A nanobody against a bacterial MazG nucleotide pyrophosphohydrolase domain

The nanobody covered a mostly helical surface of the bacterial MazG nucleotide pyrophosphohydrolase domain, where exposed nonpolar side chains lay beside a short glycine-containing loop and a group of acidic residues. All structures here were computer models, and every effect on binding was predicted from them rather than measured.

Target sequence: MEQLLEKVRLLHIQNDFKNNGGEDKYFRMALLMEELGEICDALTKQKPNFKEEHADLLILLLGNCVAYDIDIIKLTSEKLDRLLKMKARTDGNGHSRLITELEEKE

Starting nanobody: QVKLEESGGGLVQAGGSLRLSCAASGRTFSKRNLGWFRQTPGKERELVAAIAAVEDVTHYADSVKGRFTISRDNAKSTVYLQMNSLKPEDTAVYYCAADRKFGIYAYWGPGTQVTVSS

Co-folded model of the target and the binder:
Amino acid sequence: MEQLLEKVRLLHIQNDFKNNGGEDKYFRMALLMEELGEICDALTKQKPNFKEEHADLLILLLGNCVAYDIDIIKLTSEKLDRLLKMKARTDGNGHSRLITELEEKE
Amino acid sequence: QVKLEESGGGLVQAGGSLRLSCAASGRTFSKRNLGWFRQTPGKERELVAAIAAVEDVTHYADSVKGRFTISRDNAKSTVYLQMNSLKPEDTAVYYCAADRKFGIYAYWGPGTQVTVSS
Repeated sequence: MEQLLEKVRLLHIQNDFKNNGGEDKYFRMALLMEELGEICDALTKQKPNFKEEHADLLILLLGNCVAYDIDIIKLTSEKLDRLLKMKARTDGNGHSRLITELEEKE
Repeated sequence: QVKLEESGGGLVQAGGSLRLSCAASGRTFSKRNLGWFRQTPGKERELVAAIAAVEDVTHYADSVKGRFTISRDNAKSTVYLQMNSLKPEDTAVYYCAADRKFGIYAYWGPGTQVTVSS
């Protein structure tokens, strides 16, 4: 992950995004929305680039992390640690949902 | 594979207005993020205004905020820059640009001169 962040940082520097609006928060949200749309379009039309469009979305999101000083590795790791402590259980209708270990002990 | 051509440049008095147009040819105009840049001799090109493909989200350089307006017409494959309250400092060659992806501008027009007389 750190090597990807370094490459994304270089991409932002090479294109001068800090000075040309490429790191503007509202503009970058529009870029993310477009890329989600490209993933949906690739799925709906069964395009061969479906998998590559996910990489494009990740590059844009990592761009937010470098532009806005988000420690995404730490934030994501801590969130995943909490999620991994949750356990799914089946309700009375056979549906699964995530619950915390505390809920399960009750 | 995107061709861009600016028009509407010229000489105008300070305080006046001018509207630049950029006609695009080629596929995918409606999916492009578009921008207007300007350049004076001896300086690097600077962003003036950008408009995203999604929801027409805009960004402006501080020096033009409130005076310039970027807009797009996807049916005509055209992007516009309305320039009001022009100042001599706005004198430059103005370039239309389109991104390849991610707001990385890879396609450029030949430019149009805007000259603002005092």

Residues are numbered sequentially along each chain, without an antibody numbering scheme. In the starting model, CDR1 and CDR2 of the binder met around target Phe27, while binder Lys101, Phe102 and Ile104 made the main CDR3 contacts. Each step was made on the best design so far, the incumbent, and compared with it.

The first step put arginine in place of binder Asn33 and lysine in place of Tyr105. Predicted affinity was lower. Asn33 had rested against target Phe27, which Tyr105 only grazed, and the variant could not be placed reliably. Long, charged side chains may suit that aromatic neighbor poorly, though either change could have been responsible.

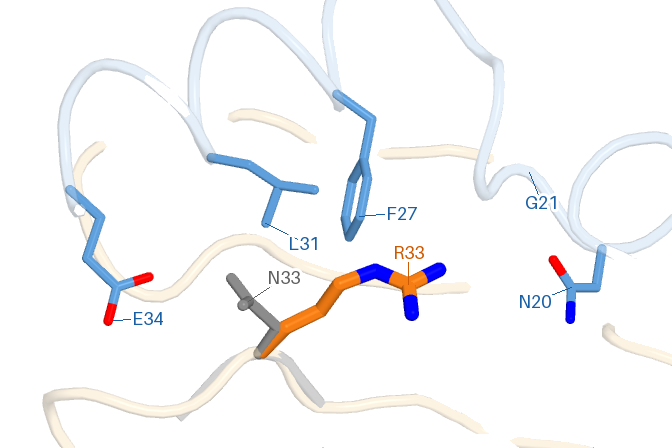
Arginine in place of Asn33, laid onto the earlier pose near target Phe27, Leu31 and Glu34, with the old side chain gray, the new one orange and target residues blue. Each close-up shows one of several predicted models, with close polar atoms joined by dashes; the text goes by what most predictions agree on, which may be fewer bonds.

Glycine in place of binder Tyr105, tried alone, was computed to be unfavorable. The binding pose became uncertain. The tyrosine's faint contact with target Phe27 hardly explains that, so its ring may have helped to shape CDR3.

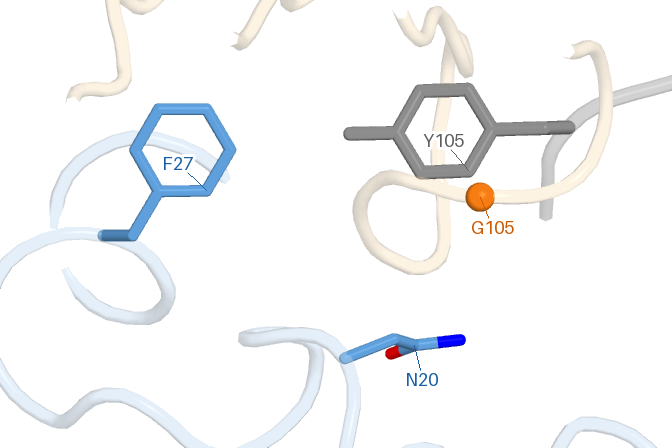
Glycine in place of Tyr105, with target Asn20 and Phe27.

Leucine in place of both Ile104 and Tyr105 in the binder gave a predicted loss. Ile104 had sat against target Leu11, Asn15 and Phe17, and no dependable pose remained. Both positions were still hydrophobic, which suggests that shape mattered at one or both.

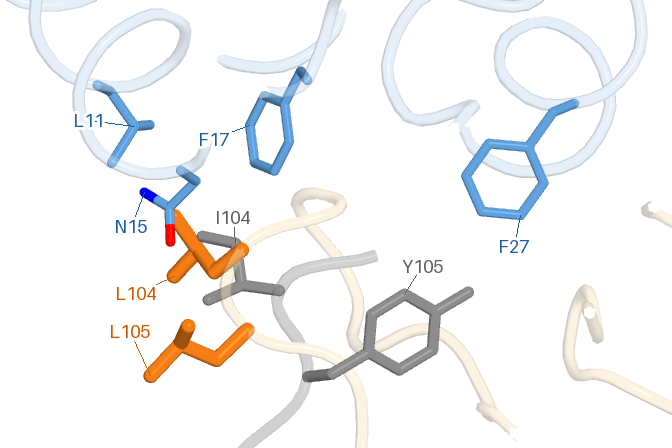
Leucine in place of Ile104 and Tyr105, with target Leu11, Asn15, Phe17 and Phe27.

With aspartate in place of Phe102 and threonine in place of Ile104, the nanobody was expected to be a weaker binder. Phe102 had covered target Asp56, Ile59 and Leu60, and the variant's placement was unclear. The pair removed nonpolar surface and probably brought a negative charge near target Asp56, either of which could be costly.

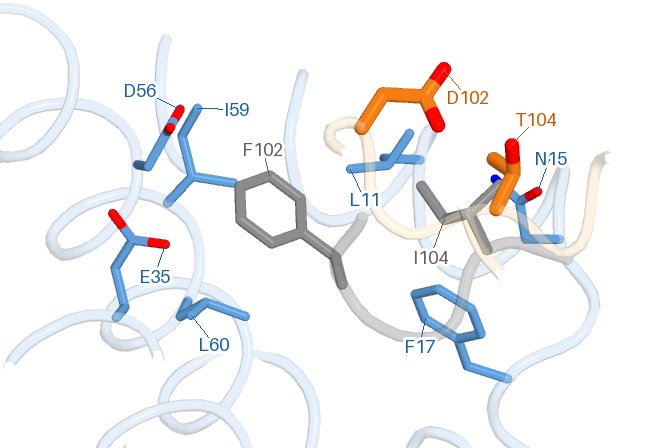
Aspartate in place of Phe102 and threonine in place of Ile104, laid onto the earlier pose near target Leu11, Phe17, Asp56, Ile59 and Leu60.

Aspartate in place of binder Asn33 was computed to be unfavorable. The model no longer settled on an interface. Aspartate is about the size of asparagine, so its charge was the likely problem, next to the ring of target Phe27 and near the acidic Glu34.

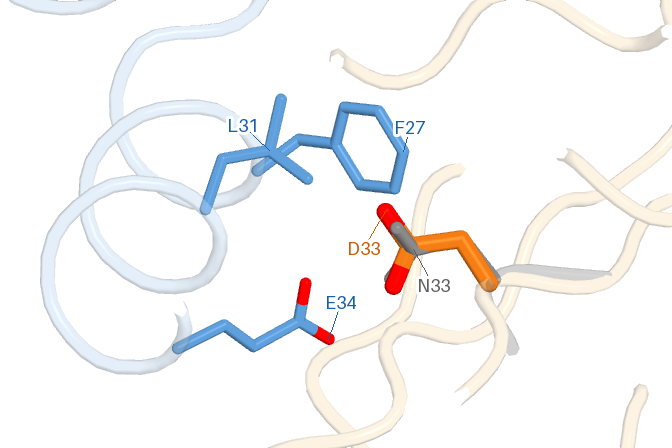
Aspartate in place of Asn33, with target Phe27, Leu31 and Glu34.

In CDR2, lysine in place of Ala53 and phenylalanine in place of Val57 lowered predicted affinity. Ala53 had just brushed target Glu34, and Val57 had lain against target Tyr26 and Ala30. Both replacements were larger and may have crowded the helix, but the pose was too uncertain to tell.

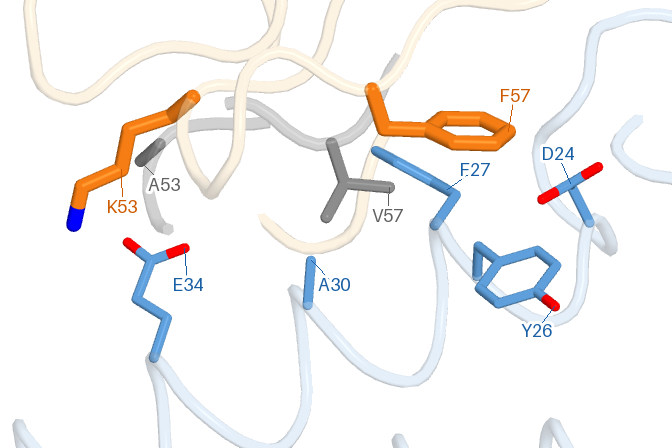
Phenylalanine in place of Val57 and lysine in place of Ala53, with target Tyr26, Ala30 and Glu34.

Serine in place of both Thr28 and Asn33 in CDR1 brought a predicted gain, and this design became the incumbent. Position 28 had no lasting target contact before or after, while Ser33 kept the contact with target Phe27. Binder Ala50 now also reached Phe27, and binder Lys31 met target Glu34. A smaller residue at 33 may have let the surfaces sit closer, although the two changes were not separated.

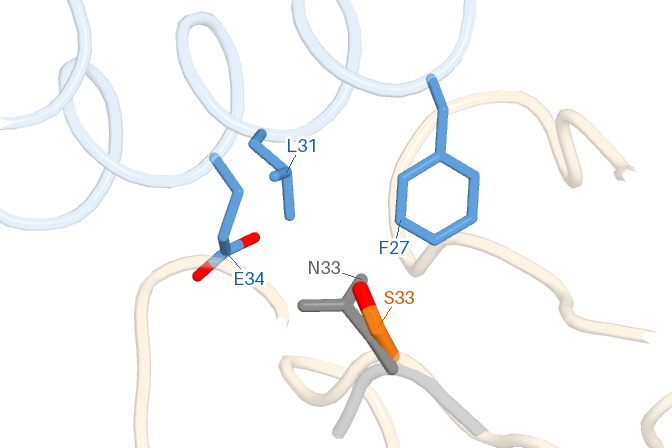
Serine in place of Asn33, with target Phe27, Leu31 and Glu34.

Threonine in place of binder His59 produced a large predicted loss. The histidine had leaned on Gly21 in the target's loop, and without it the binder's position was doubtful. Glycine leaves the backbone exposed, and a flat ring may cover it better than a short, branched side chain.

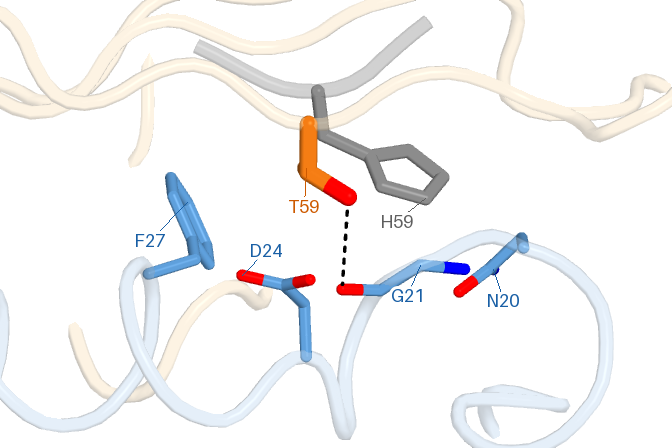
Threonine in place of His59, with target Asn20, Gly21, Asp24 and Phe27.

Methionine in place of Val57, together with lysine in place of His59, was expected to make a much weaker binder. In the incumbent, Val57 fitted among target Tyr26, Phe27 and Ala30, with His59 on target Gly21. No trustworthy pose emerged, perhaps because flexible chains reproduced neither the compact valine nor the flat ring.

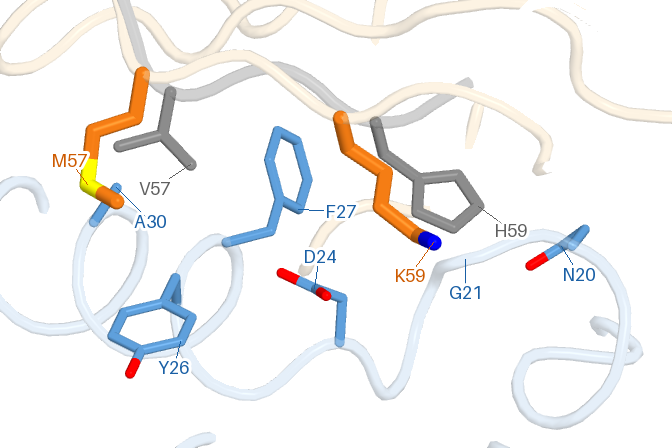
Methionine in place of Val57 and lysine in place of His59, with target Gly21, Tyr26, Phe27 and Ala30.

Predicted affinity was far lower with asparagine in place of binder Lys31. The lysine had touched target Glu34 and formed salt bridges with target Glu38 and Asp41, despite the like charge of target Lys47 nearby. The variant had no reliable placement. Shorter and neutral, asparagine presumably could not engage that acidic patch.

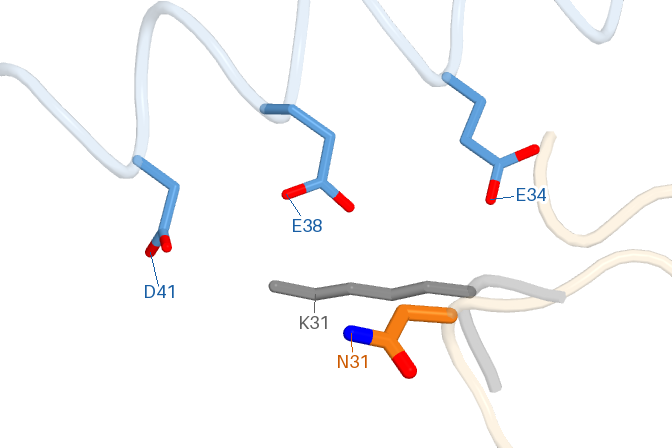
Asparagine in place of Lys31, with target Glu34, Glu38 and Asp41.

Tyrosine in place of Gly103 in CDR3 was computed to be favorable and was carried forward. The glycine had scarcely reached target Phe17 and Leu31. The tyrosine lay against both, as well as target Asn20, Gly21, Gly22 and Phe27, and it hydrogen-bonded to the backbone of Asn20. It appeared to fill a vacant hollow, offering a ring to the nonpolar walls and a polar group to the rim.

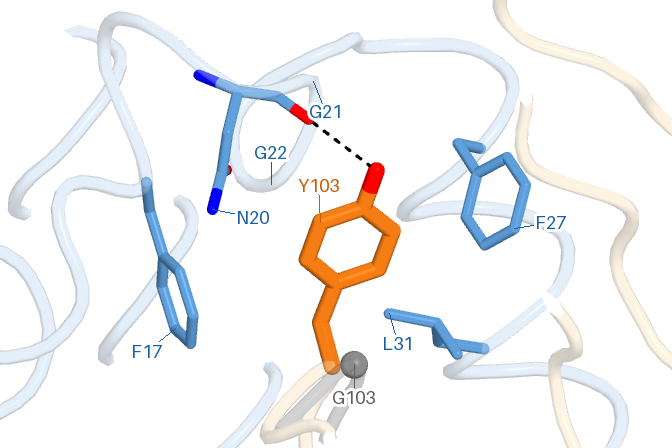
Tyrosine in place of Gly103, with target Phe17, Asn20, Gly21, Gly22, Phe27 and Leu31.

Leucine in place of binder Glu55 and glycine in place of binder Asp56 raised predicted affinity, and both joined the incumbent. Neither old residue had made steady contact. Leu55 now covered target Ala30 and Met33, Gly56 stayed clear of the target, and binder Val54 lost touch with target Glu34. The new hydrophobic contact may have helped, but so might shedding negative charge near an acidic surface or giving the loop more freedom.

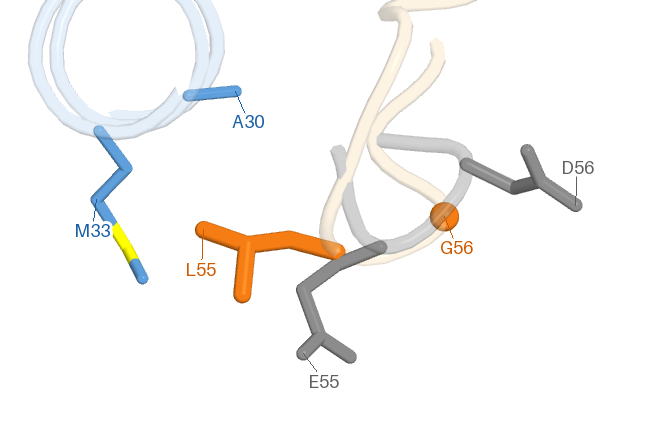
Leucine in place of Glu55 and glycine in place of Asp56, with target Ala30 and Met33.

Tryptophan in place of binder Ser33 led to a large predicted loss. The indole kept the contact with target Phe27, added Ala30, Leu31 and Glu34, and hydrogen-bonded to Glu34. Binder Val54 gained contact and a backbone hydrogen bond with Glu34, and binder His59 reached Phe27. However, binder Lys31 lost its salt bridge to target Asp41, Ala52 left Phe27, and Val54 left Ala30. The bulky ring seems to have displaced its neighbors, at a cost the new contacts did not repay.

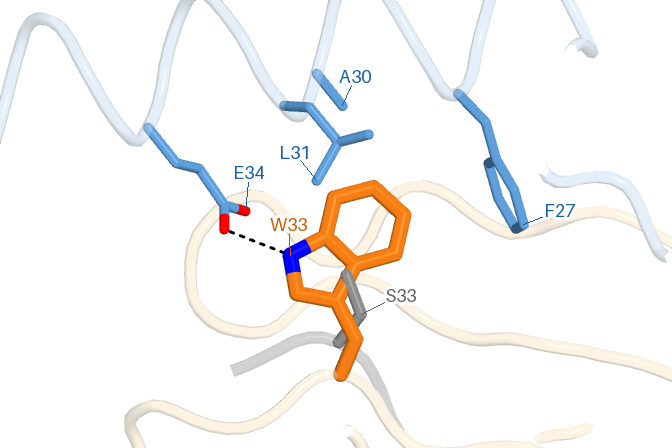
Tryptophan in place of Ser33, with target Phe27, Ala30, Leu31 and Glu34.

Valine in place of binder Ile104 left predicted affinity about the same, and the incumbent was kept. Valine met the same target residues, Leu11, Asn15 and Phe17, while binder Val54 regained target Glu34. Both side chains branch at the beta carbon, and isoleucine's extra carbon apparently added little.

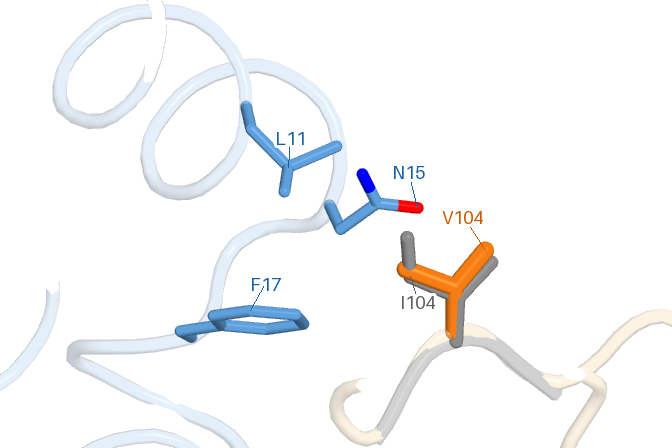
Valine in place of Ile104, with target Leu11, Asn15 and Phe17.

Asparagine in place of Ser33 and glutamate in place of Leu55, both returns to the starting nanobody, were computed to be strongly unfavorable. Ser33 had touched target Phe27, and Leu55 target Ala30 and Met33, but the variant's pose was unresolved. This supported the value of at least one of those residues without showing which.

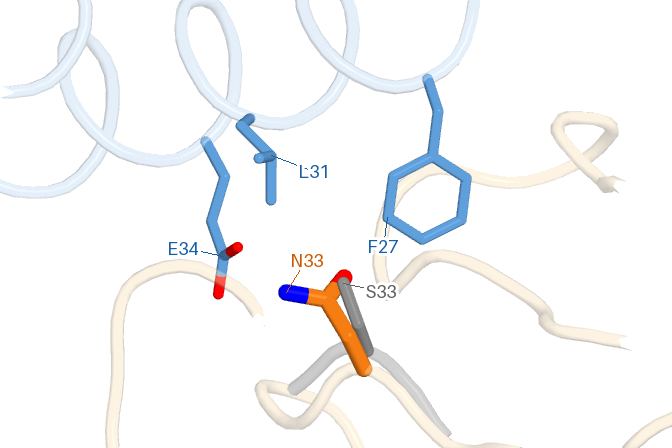
Asparagine in place of Ser33, with target Phe27, Leu31 and Glu34.

The design with histidine in place of Ser33 and glutamate in place of Asp99 was expected to be a far weaker binder. His33 extended from target Phe27 to Ala30 and Leu31, position 99 still only skimmed Leu31, and binder Ile104 lost target Leu11. As with tryptophan, a ring at 33 may have unsettled the surrounding fit, though Glu99 could have contributed.

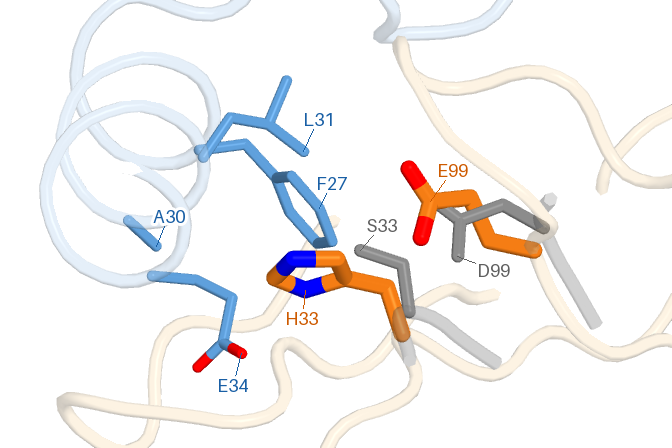
Histidine in place of Ser33 and glutamate in place of Asp99, with target Phe27, Ala30, Leu31 and Glu34.

A large predicted loss followed valine in place of binder Ile51 and leucine in place of Ile104. Ile51 had been marginal to target Phe27, whereas Ile104 lay on target Leu11, Asn15 and Phe17. The new pose was unreliable. Set beside the tolerated valine at 104, this hinted that beta branching suited that site, but leucine was never tested alone.

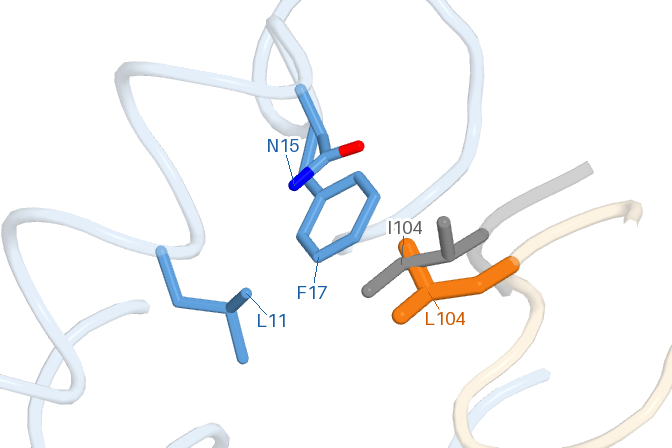
Leucine in place of Ile104, with target Leu11, Asn15 and Phe17.

Lysine in place of binder Ala50 and methionine in place of Tyr103 gave much lower predicted affinity. Lys50 stayed on target Phe27, reached Gly21, and hydrogen-bonded to the backbones of Asn20 and Gly21. Met103 retained target Phe17, Gly22, Phe27 and Leu31 and added Arg28, but lost the tyrosine's contacts with Asn20 and Gly21, including its hydrogen bond. Binder Val54 shifted from target Ala30 to Glu34, Leu55 also left Ala30, and Ile104 left Leu11. The lysine's bonds apparently did not make up for the missing ring and the looser fit elsewhere.

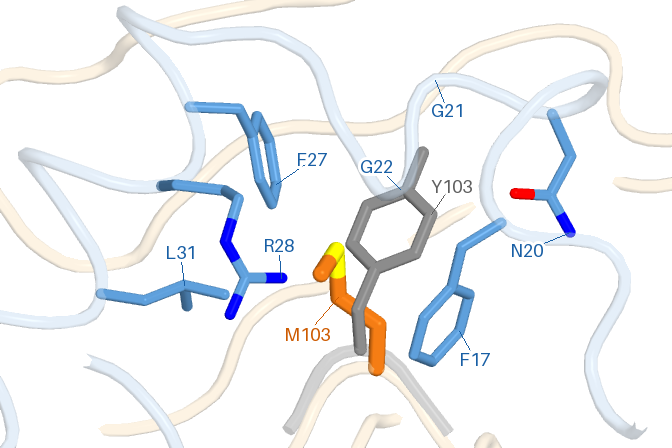
Methionine in place of Tyr103, with target Phe17, Asn20, Gly21, Gly22, Phe27, Arg28 and Leu31.

Isoleucine in place of binder Ala50 and methionine in place of Val57 were computed to be highly unfavorable. Both original residues had bordered target Phe27, with Val57 also against Tyr26 and Ala30, and the model found no convincing arrangement for the variant. There was probably little spare room, although neither change was isolated.

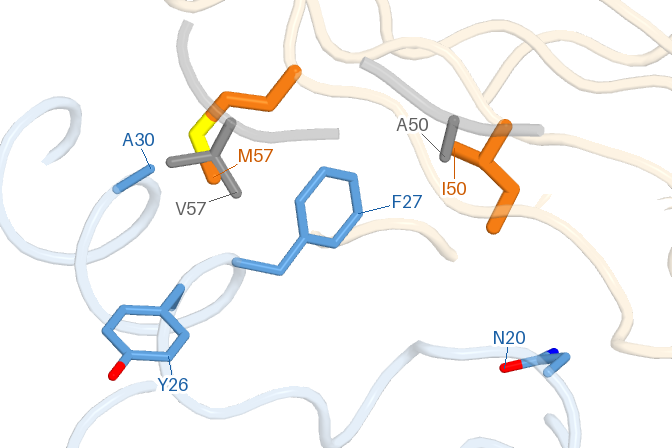
Methionine in place of Val57 and isoleucine in place of Ala50, with target Tyr26, Phe27 and Ala30.

The best design overall carried Ser28, Ser33, Leu55, Gly56 and Tyr103. It was expected to be a much stronger binder than the starting nanobody, although its modelled interface was only moderately certain.

Final nanobody: QVKLEESGGGLVQAGGSLRLSCAASGRSFSKRSLGWFRQTPGKERELVAAIAAVLGVTHYADSVKGRFTISRDNAKSTVYLQMNSLKPEDTAVYYCAADRKFYIYAYWGPGTQVTVSS

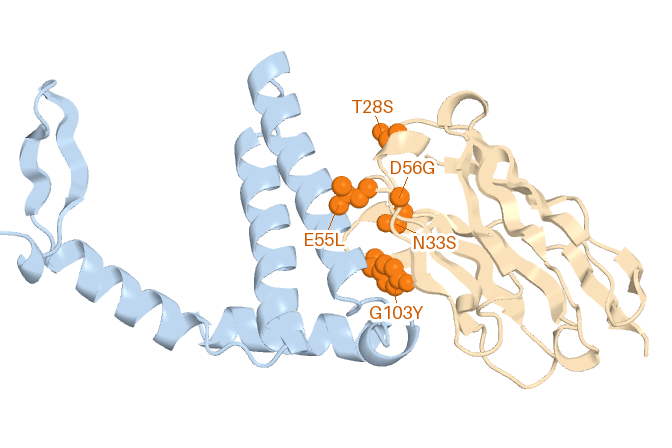
The final complex, with the target pale blue, the binder pale orange and the side chains that differ from the start as orange spheres.

For this target, the predictions favored compact binder residues around target Phe27: serine at 33, alanine at 50 and 52, and valine at 57. They favored tyrosine at binder 103, between target Phe17, Phe27 and Leu31 and bonded to the Asn20 backbone. Hydrophobic residues covered the flanking patches, with binder Leu55 on target Ala30 and Met33, Phe102 on target Ile59 and Leu60, and isoleucine or valine at 104 on target Leu11 and Phe17. Positive charge met the acidic patches, through binder Lys31 at target Glu38 and Asp41 and through Lys101, which was never varied, at target Glu35, Glu53 and Asp56.

The predictions argued against bulk or charge at binder 33 and against giving up Lys31, His59 or Tyr105. Less firmly, because the changes came in pairs, they disfavored larger residues at binder 50 and 57, aspartate at 102 and leucine at 104. Added contacts tended to be favorable in these models when they filled open space, and unfavorable when they disturbed the fit around target Phe27.